The starting design is a nanobody directed at a Streptomyces acyl carrier protein. What follows is computed rather than measured, with both the structures and the effect of each sequence change coming from prediction.

Target: MSGKDLTVGDVVEVIVELLATERDISAEAMMAELSTGGDMLPIDSLLLQEILVRVEERFDVQLPDTIETARSMASVRTFAEAIVDACRKEQQ

Starting nanobody: QVQLQESGGGSVQAGGSLRLSCVASGSTSNIAIMDWYRQAPGKQRELVAGISKGGRALYGDFVKGRFTISRDNAKNTVYLQMDSLKPEDTAVYYCAAIEKSSSGSRRTYWGHGTQVTVSS

Predicted complex (target, then binder):
């Protein structure tokens, strides 16, 4: 799968799986909790790096060695959008 | 246990540069990530930059290319090169290290902080 084929939904799925594992709950339960929230998620930098590695492995894409995160990362979706954008730029 | 010691803070004029260092000591073999955070008075602590063992860097979007994080694994040291400093960068800067054990347990260690002051 090239970087142009990677979708926000694909990345959200990875994020939800990793968050669910960290909290020892099902992905379905994690998704339900996230669908009600609009607040910034307490995601540490290790989890961010683990998400990037998992995206590269699952979708066979290459992400850049430098990634900017939004100061006010308010949702899983916002972070997923940043990853997809970074992937598209790396393909250019 | 891991102990973190920051250095390199100080006062500079806007447009100036500083280089922060953070030395990790103790049982450092399981450190996966080293970060710089900052906190200004009355504000929440925010990620400035983080770097993995593999060297991938994350930056807060406010950095806009002005700062560079780097890591010297042989010295257990992380650096933050800060260029084009602005008064808005005035804060206490904290080093953090995230340990992940072979069992998957996670622990974050914090340094005591170093003050950076940028005058206009």

Residues are numbered sequentially along each chain, without an antibody numbering scheme. The nanobody's CDR2 lies along a short target strand, with A57 and Y59 making backbone hydrogen bonds across target D65, I67 and T69. Beside them, binder L58 rests on target L48, Q49 and I67, and binder R56 forms a salt bridge with target E56. In CDR1, I33 touches target L46 and Q49 while D35 hydrogen-bonds to target S45. CDR3 brings I98, K100 and R106 to target L46 and its acidic neighbours E22, D44 and E50. This design is the first parent sequence, meaning the best so far, on which each round builds.

Round 1 makes I33S+Y59S, with no effect on affinity expected. Binder S33 gives up the contacts with target L46 and Q49 for a hydrogen bond to S45. Binder S59 no longer touches target T66 but keeps the backbone bonds to I67 and T69, which need no aromatic ring. The parent sequence stays.

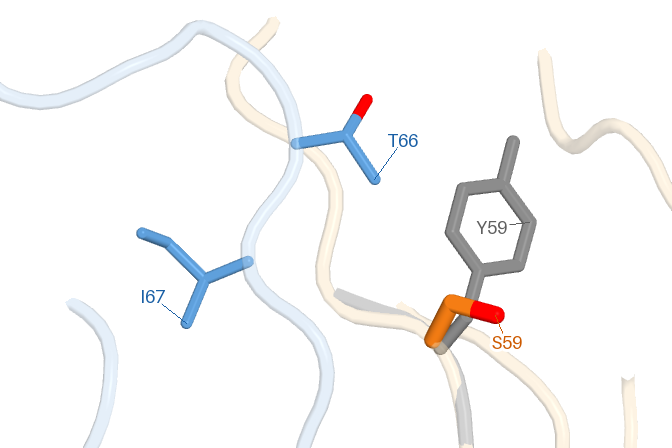
Y59S beside target T66 and I67, with the old side chain in gray, the new one in orange and target residues in blue. In every panel, a dashed line is a polar contact in that particular model; the text follows the consensus of the predictions, so the two can differ.

In round 2, S52L+R106Y is a large step backward in predicted binding, and the complex cannot be modelled reliably. Tyrosine lacks the charge that binder R106 offers target E22, D44 and E50, and leucine adds bulk where binder S52 meets target Q49. Either could be responsible.

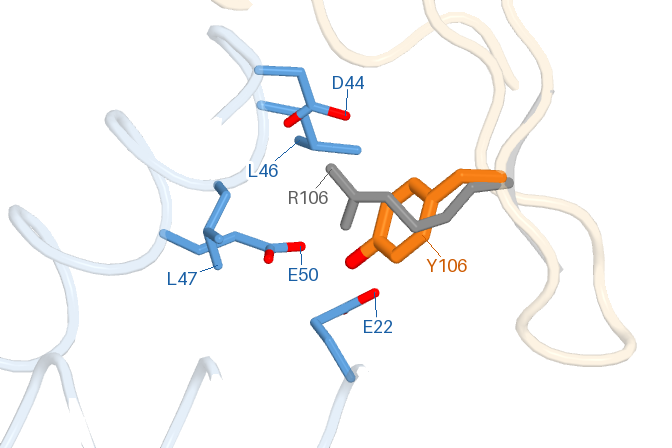
R106Y laid onto the parent's pose, with target E22, D44, L46, L47 and E50.

Round 3, L58W+R106K, seems to strongly disfavor complex formation, leaving no trustworthy pose. Lysine preserves the charge at binder position 106. Tryptophan is the more drastic substitution and may be too large for leucine's place among target L48, Q49 and I67.

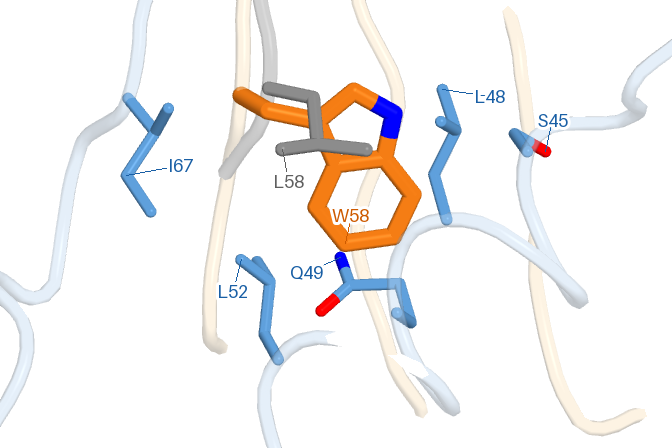
L58W laid onto the parent's pose, with target S45, L48, Q49, L52 and I67.

The round 4 sequence, containing R56Y+I98V, is predicted to bind much more loosely and has no dependable placement. Binder R56 both pairs with target E56 and hydrogen-bonds to the backbone of L63 and P64, a combination tyrosine cannot reproduce. That is a plausible cause, although valine also shortens the binder side chain touching target D44 and L46.

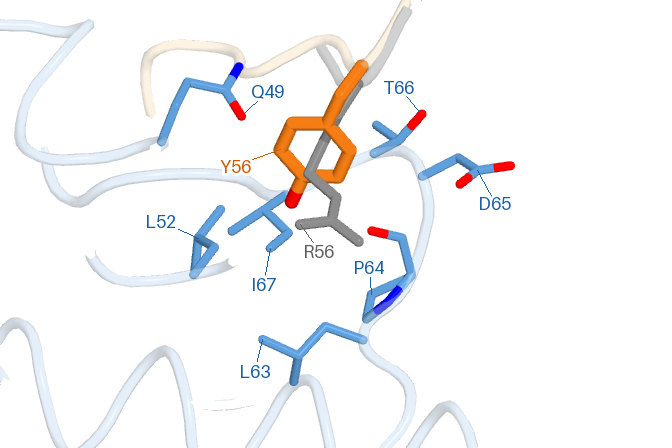
R56Y laid onto the parent's pose, with target Q49, L52 and L63 through I67.

After I98H+R106N in round 5, the predicted affinity is lower. Binder H98 only grazes target S45, whereas isoleucine lay against D44 and L46. Binder N106 still touches target L46 but loses the salt bridges to E22, D44 and E50. CDR3 thus gives up both packing and charge pairing, and either loss may matter.

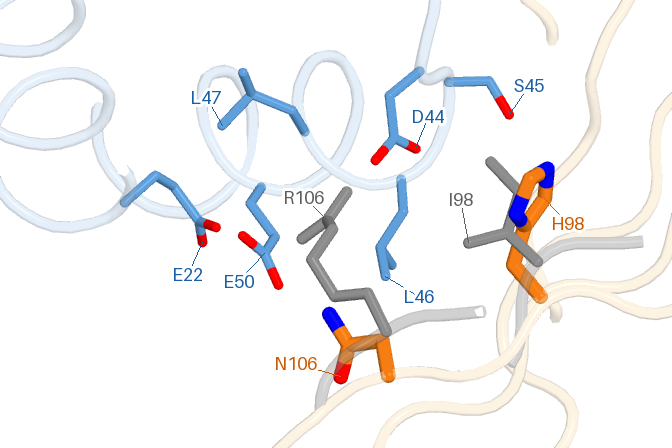
I98H+R106N with target E22, D44, S45, L46, L47 and E50.

Round 6 brings I33F+Y59H, and computed affinity is greatly diminished, with the nanobody's position left uncertain. Binder position 59 has already accepted serine, so suspicion falls more on the phenylalanine at 33, which might crowd target L46 and Q49. Neither substitution is tested alone.

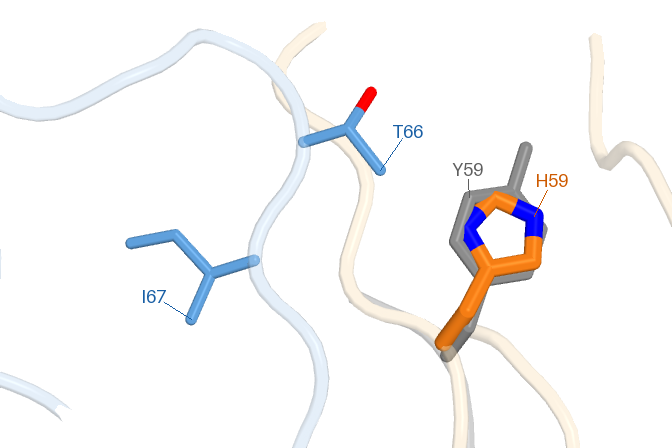
Y59H beside target T66 and I67.

Round 7 makes D35K alone, and the expected effect on affinity is severely detrimental. No convincing complex emerges. Binder D35 hydrogen-bonds to target S45, and lysine replaces this short acceptor with a long, positively charged donor. Even on an acidic target, added positive charge can hurt, here probably by displacing a specific polar contact.

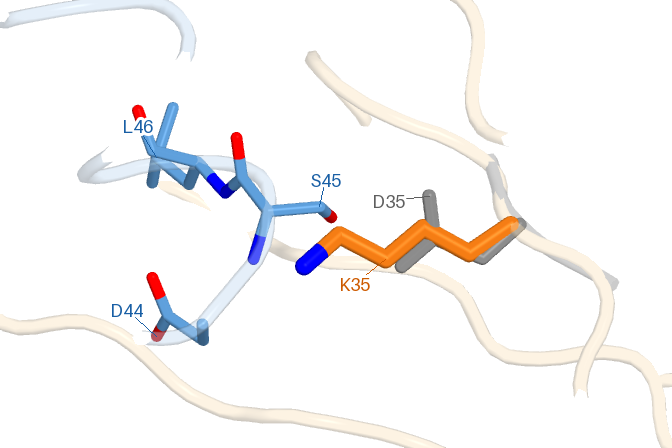
D35K laid onto the parent's pose, with target D44, S45 and L46.

In round 8, S52A+A57I is a predicted improvement and becomes the parent sequence. Binder A52 touches target Q49 just as serine did, suggesting that the hydroxyl is dispensable. Binder I57 keeps the backbone bonds to target D65 and I67 and adds packing on T66. Beta-branched residues suit extended strands, which makes isoleucine an appealing explanation, though the two substitutions share the credit.

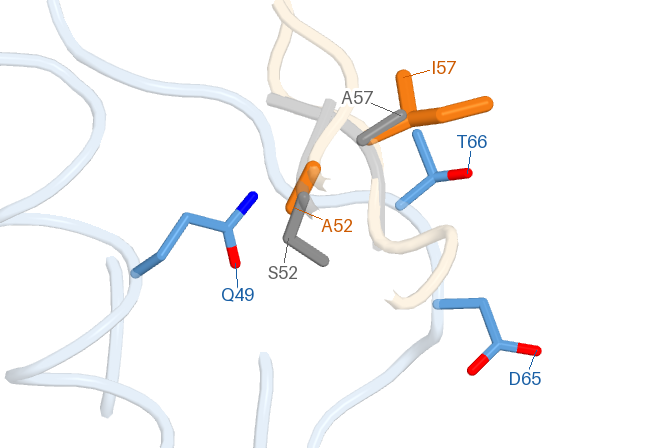
S52A+A57I with target Q49, D65 and T66.

Round 9, I33L+D35Y, appears to work heavily against complex formation, and the prediction settles on no reliable arrangement. Tyrosine puts a large ring where binder D35 bonds to target S45, which fits the earlier sensitivity of this position. Leucine's different branching could also disturb the fit of binder residue 33 against target S45, L46 and Q49.

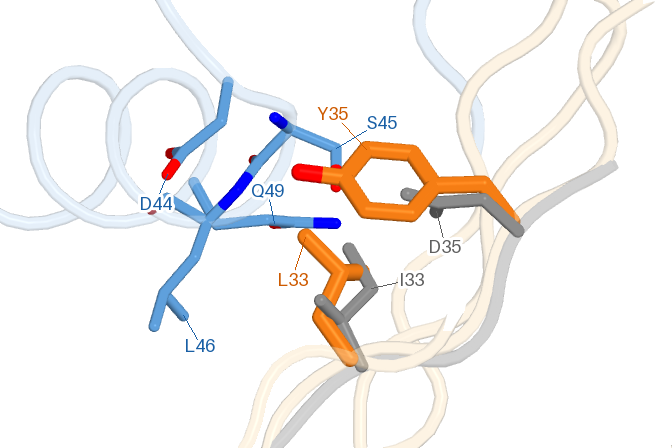
I33L+D35Y laid onto the parent's pose, with target D44, S45, L46 and Q49.

The round 10 sequence, containing I33V+I98K, is predicted to bind more tightly, and both substitutions are carried forward. Binder V33 stays on target L46 and Q49 while losing touch with S45. Binder K98 still lies against target L46 and now forms a salt bridge with D44. Lysine suits this mixed surface, since its carbon chain can cover a leucine while its tip reaches a carboxylate. That probably helps, although valine may contribute too.

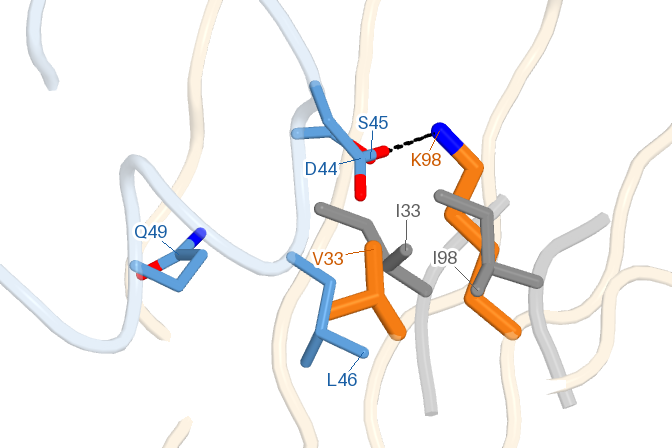
I33V+I98K with target D44, S45, L46 and Q49.

After R56Q+Y59W in round 11, the modelled affinity is far lower and the pose is unreliable. Glutamine can donate hydrogen bonds, but it is shorter than arginine and cannot form the salt bridge to target E56. As in round 4, replacing binder R56 accompanies a collapse, though the bulky tryptophan near target T66 is another possible cause.

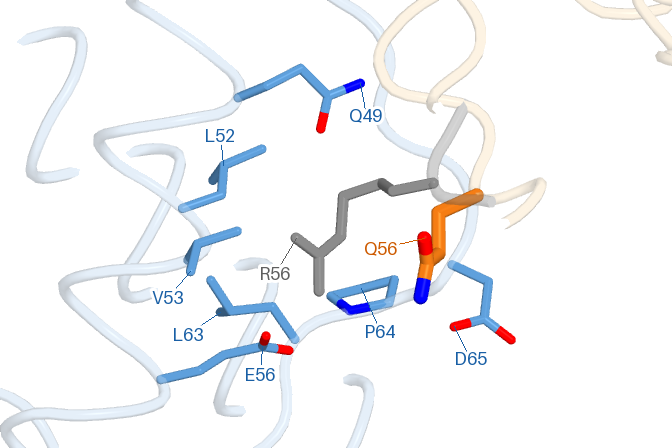
R56Q laid onto the parent's pose, with target Q49, L52, V53, E56 and L63 through D65.

Round 12 brings V33N+L58T, and predicted affinity is sharply diminished, with no credible docking. Both substitutions make a nonpolar contact more polar. Since serine was tolerated at binder position 33, the likelier problem is threonine, which may be too short to replace binder L58 against target S45, L48, Q49 and I67.

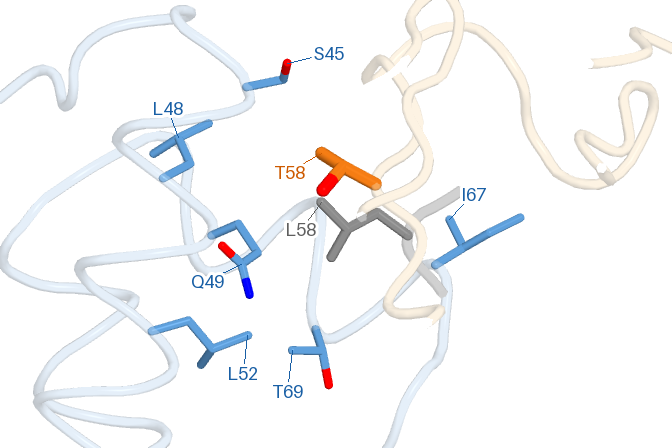
L58T with target S45, L48, Q49, L52, I67 and T69.

Round 13 makes K100R, whose expected effect on affinity is beneficial. Binder K100 paired with target E50, whereas arginine bridges both E22 and E50. The charge is unchanged, so the gain probably comes from the longer reach and broader hydrogen-bonding head of arginine. Binder K98 and R106 also settle against target D44. This variant becomes the parent sequence.

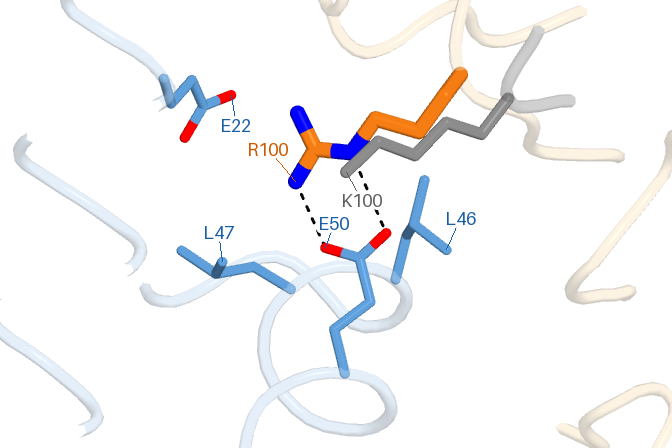
K100R with target E22, L46, L47 and E50.

In round 14, I57P+Y59F is a step backward in predicted binding. Binder P57 touches target D65 but loses the backbone bonds to D65 and I67. Binder F59 now bonds to the backbone of target D65 instead of I67 and T69, so the strand pairing has slipped. Proline has no backbone NH to donate and is the likelier culprit, given that the pairing survived serine at binder position 59.

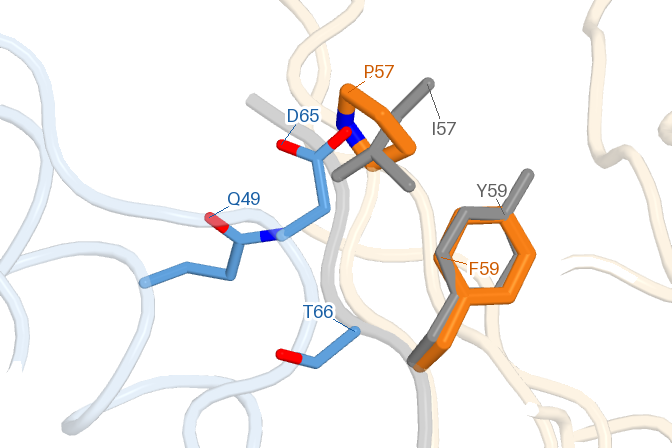
I57P+Y59F with target Q49, D65 and T66, the parent laid onto the new pose.

Round 15, A52K, seems to disfavor complex formation. Binder K52 still touches target Q49 but finds no salt bridge, and elsewhere binder K98 loses a hydrogen bond to target S45. These contacts do not fully explain the drop, though a preference for small residues would also fit the results with leucine and alanine here.

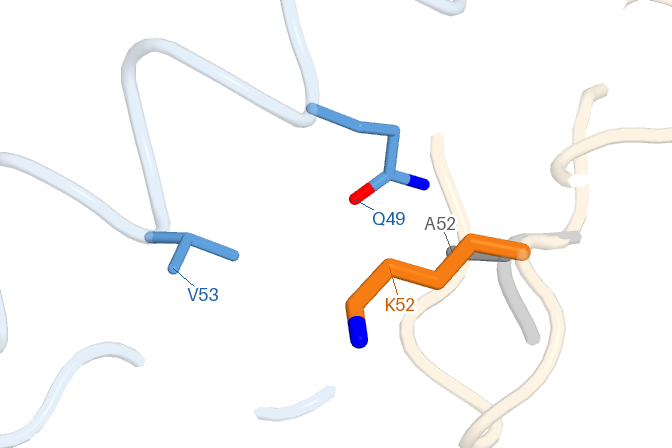
A52K beside target Q49 and V53.

The round 16 sequence, containing R106K, is predicted to bind about as tightly as the parent sequence, which is kept. Binder K106 retains the salt bridge to target D44 and the packing on L46 but loses E22, perhaps cheaply because binder R100 already pairs with it. This tolerance points to L58W as the trouble in round 3, although the parent was different then.

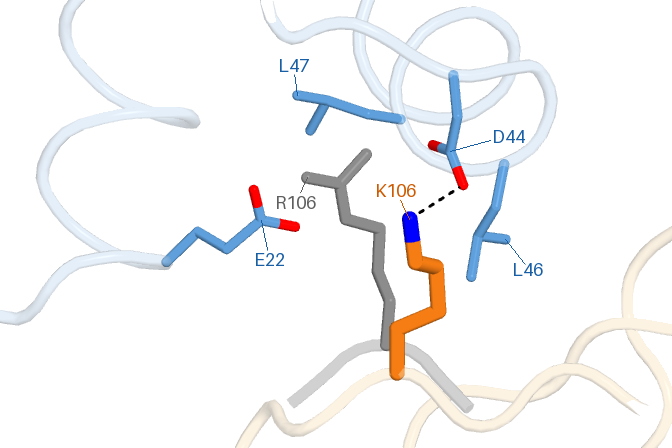
R106K with target E22, D44, L46 and L47.

The best design carries I33V+S52A+A57I+I98K+K100R. It is predicted to bind far better than the starting nanobody, with a confidently modelled interface.

Final nanobody: QVQLQESGGGSVQAGGSLRLSCVASGSTSNIAVMDWYRQAPGKQRELVAGIAKGGRILYGDFVKGRFTISRDNAKNTVYLQMDSLKPEDTAVYYCAAKERSSSGSRRTYWGHGTQVTVSS

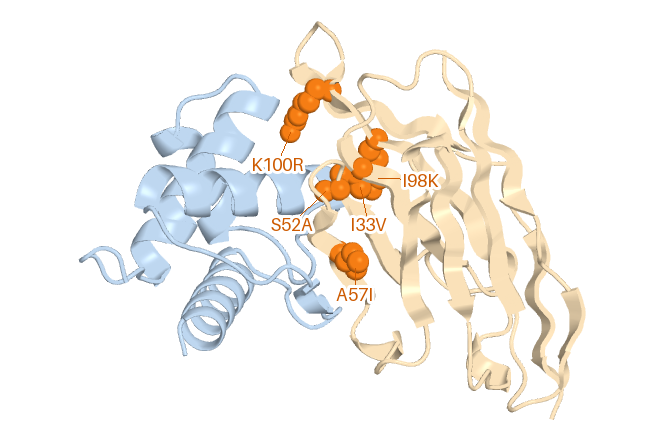
The final complex, with the target in pale blue, the binder in pale orange and side chains that differ from the start as orange spheres.

Against this target, the predictions favor long, positively charged side chains where CDR3 meets the acidic rim of target L46. That means lysine at binder position 98 for target D44, arginine at 100 for target E22 and E50, and arginine or lysine at 106. They also favor an intact backbone pairing between CDR2 and target D65 through T69, with isoleucine at binder position 57 covering target T66. The side chain at binder position 59 appears less important than its backbone.

Between these regions, the favored binder keeps D35 for target S45, R56 for target E56 and the nearby backbone, and L58 for target L48, Q49 and I67. Small residues such as V33 and A52 suit the approach to target Q49. The clearest things to avoid are lysine at binder positions 35 and 52, each unfavorable on its own. Paired substitutions also argue, less directly, against proline at 57, an aromatic ring at 33 or 35, loss of charge at 56 or 106, and a much larger or smaller residue at 58.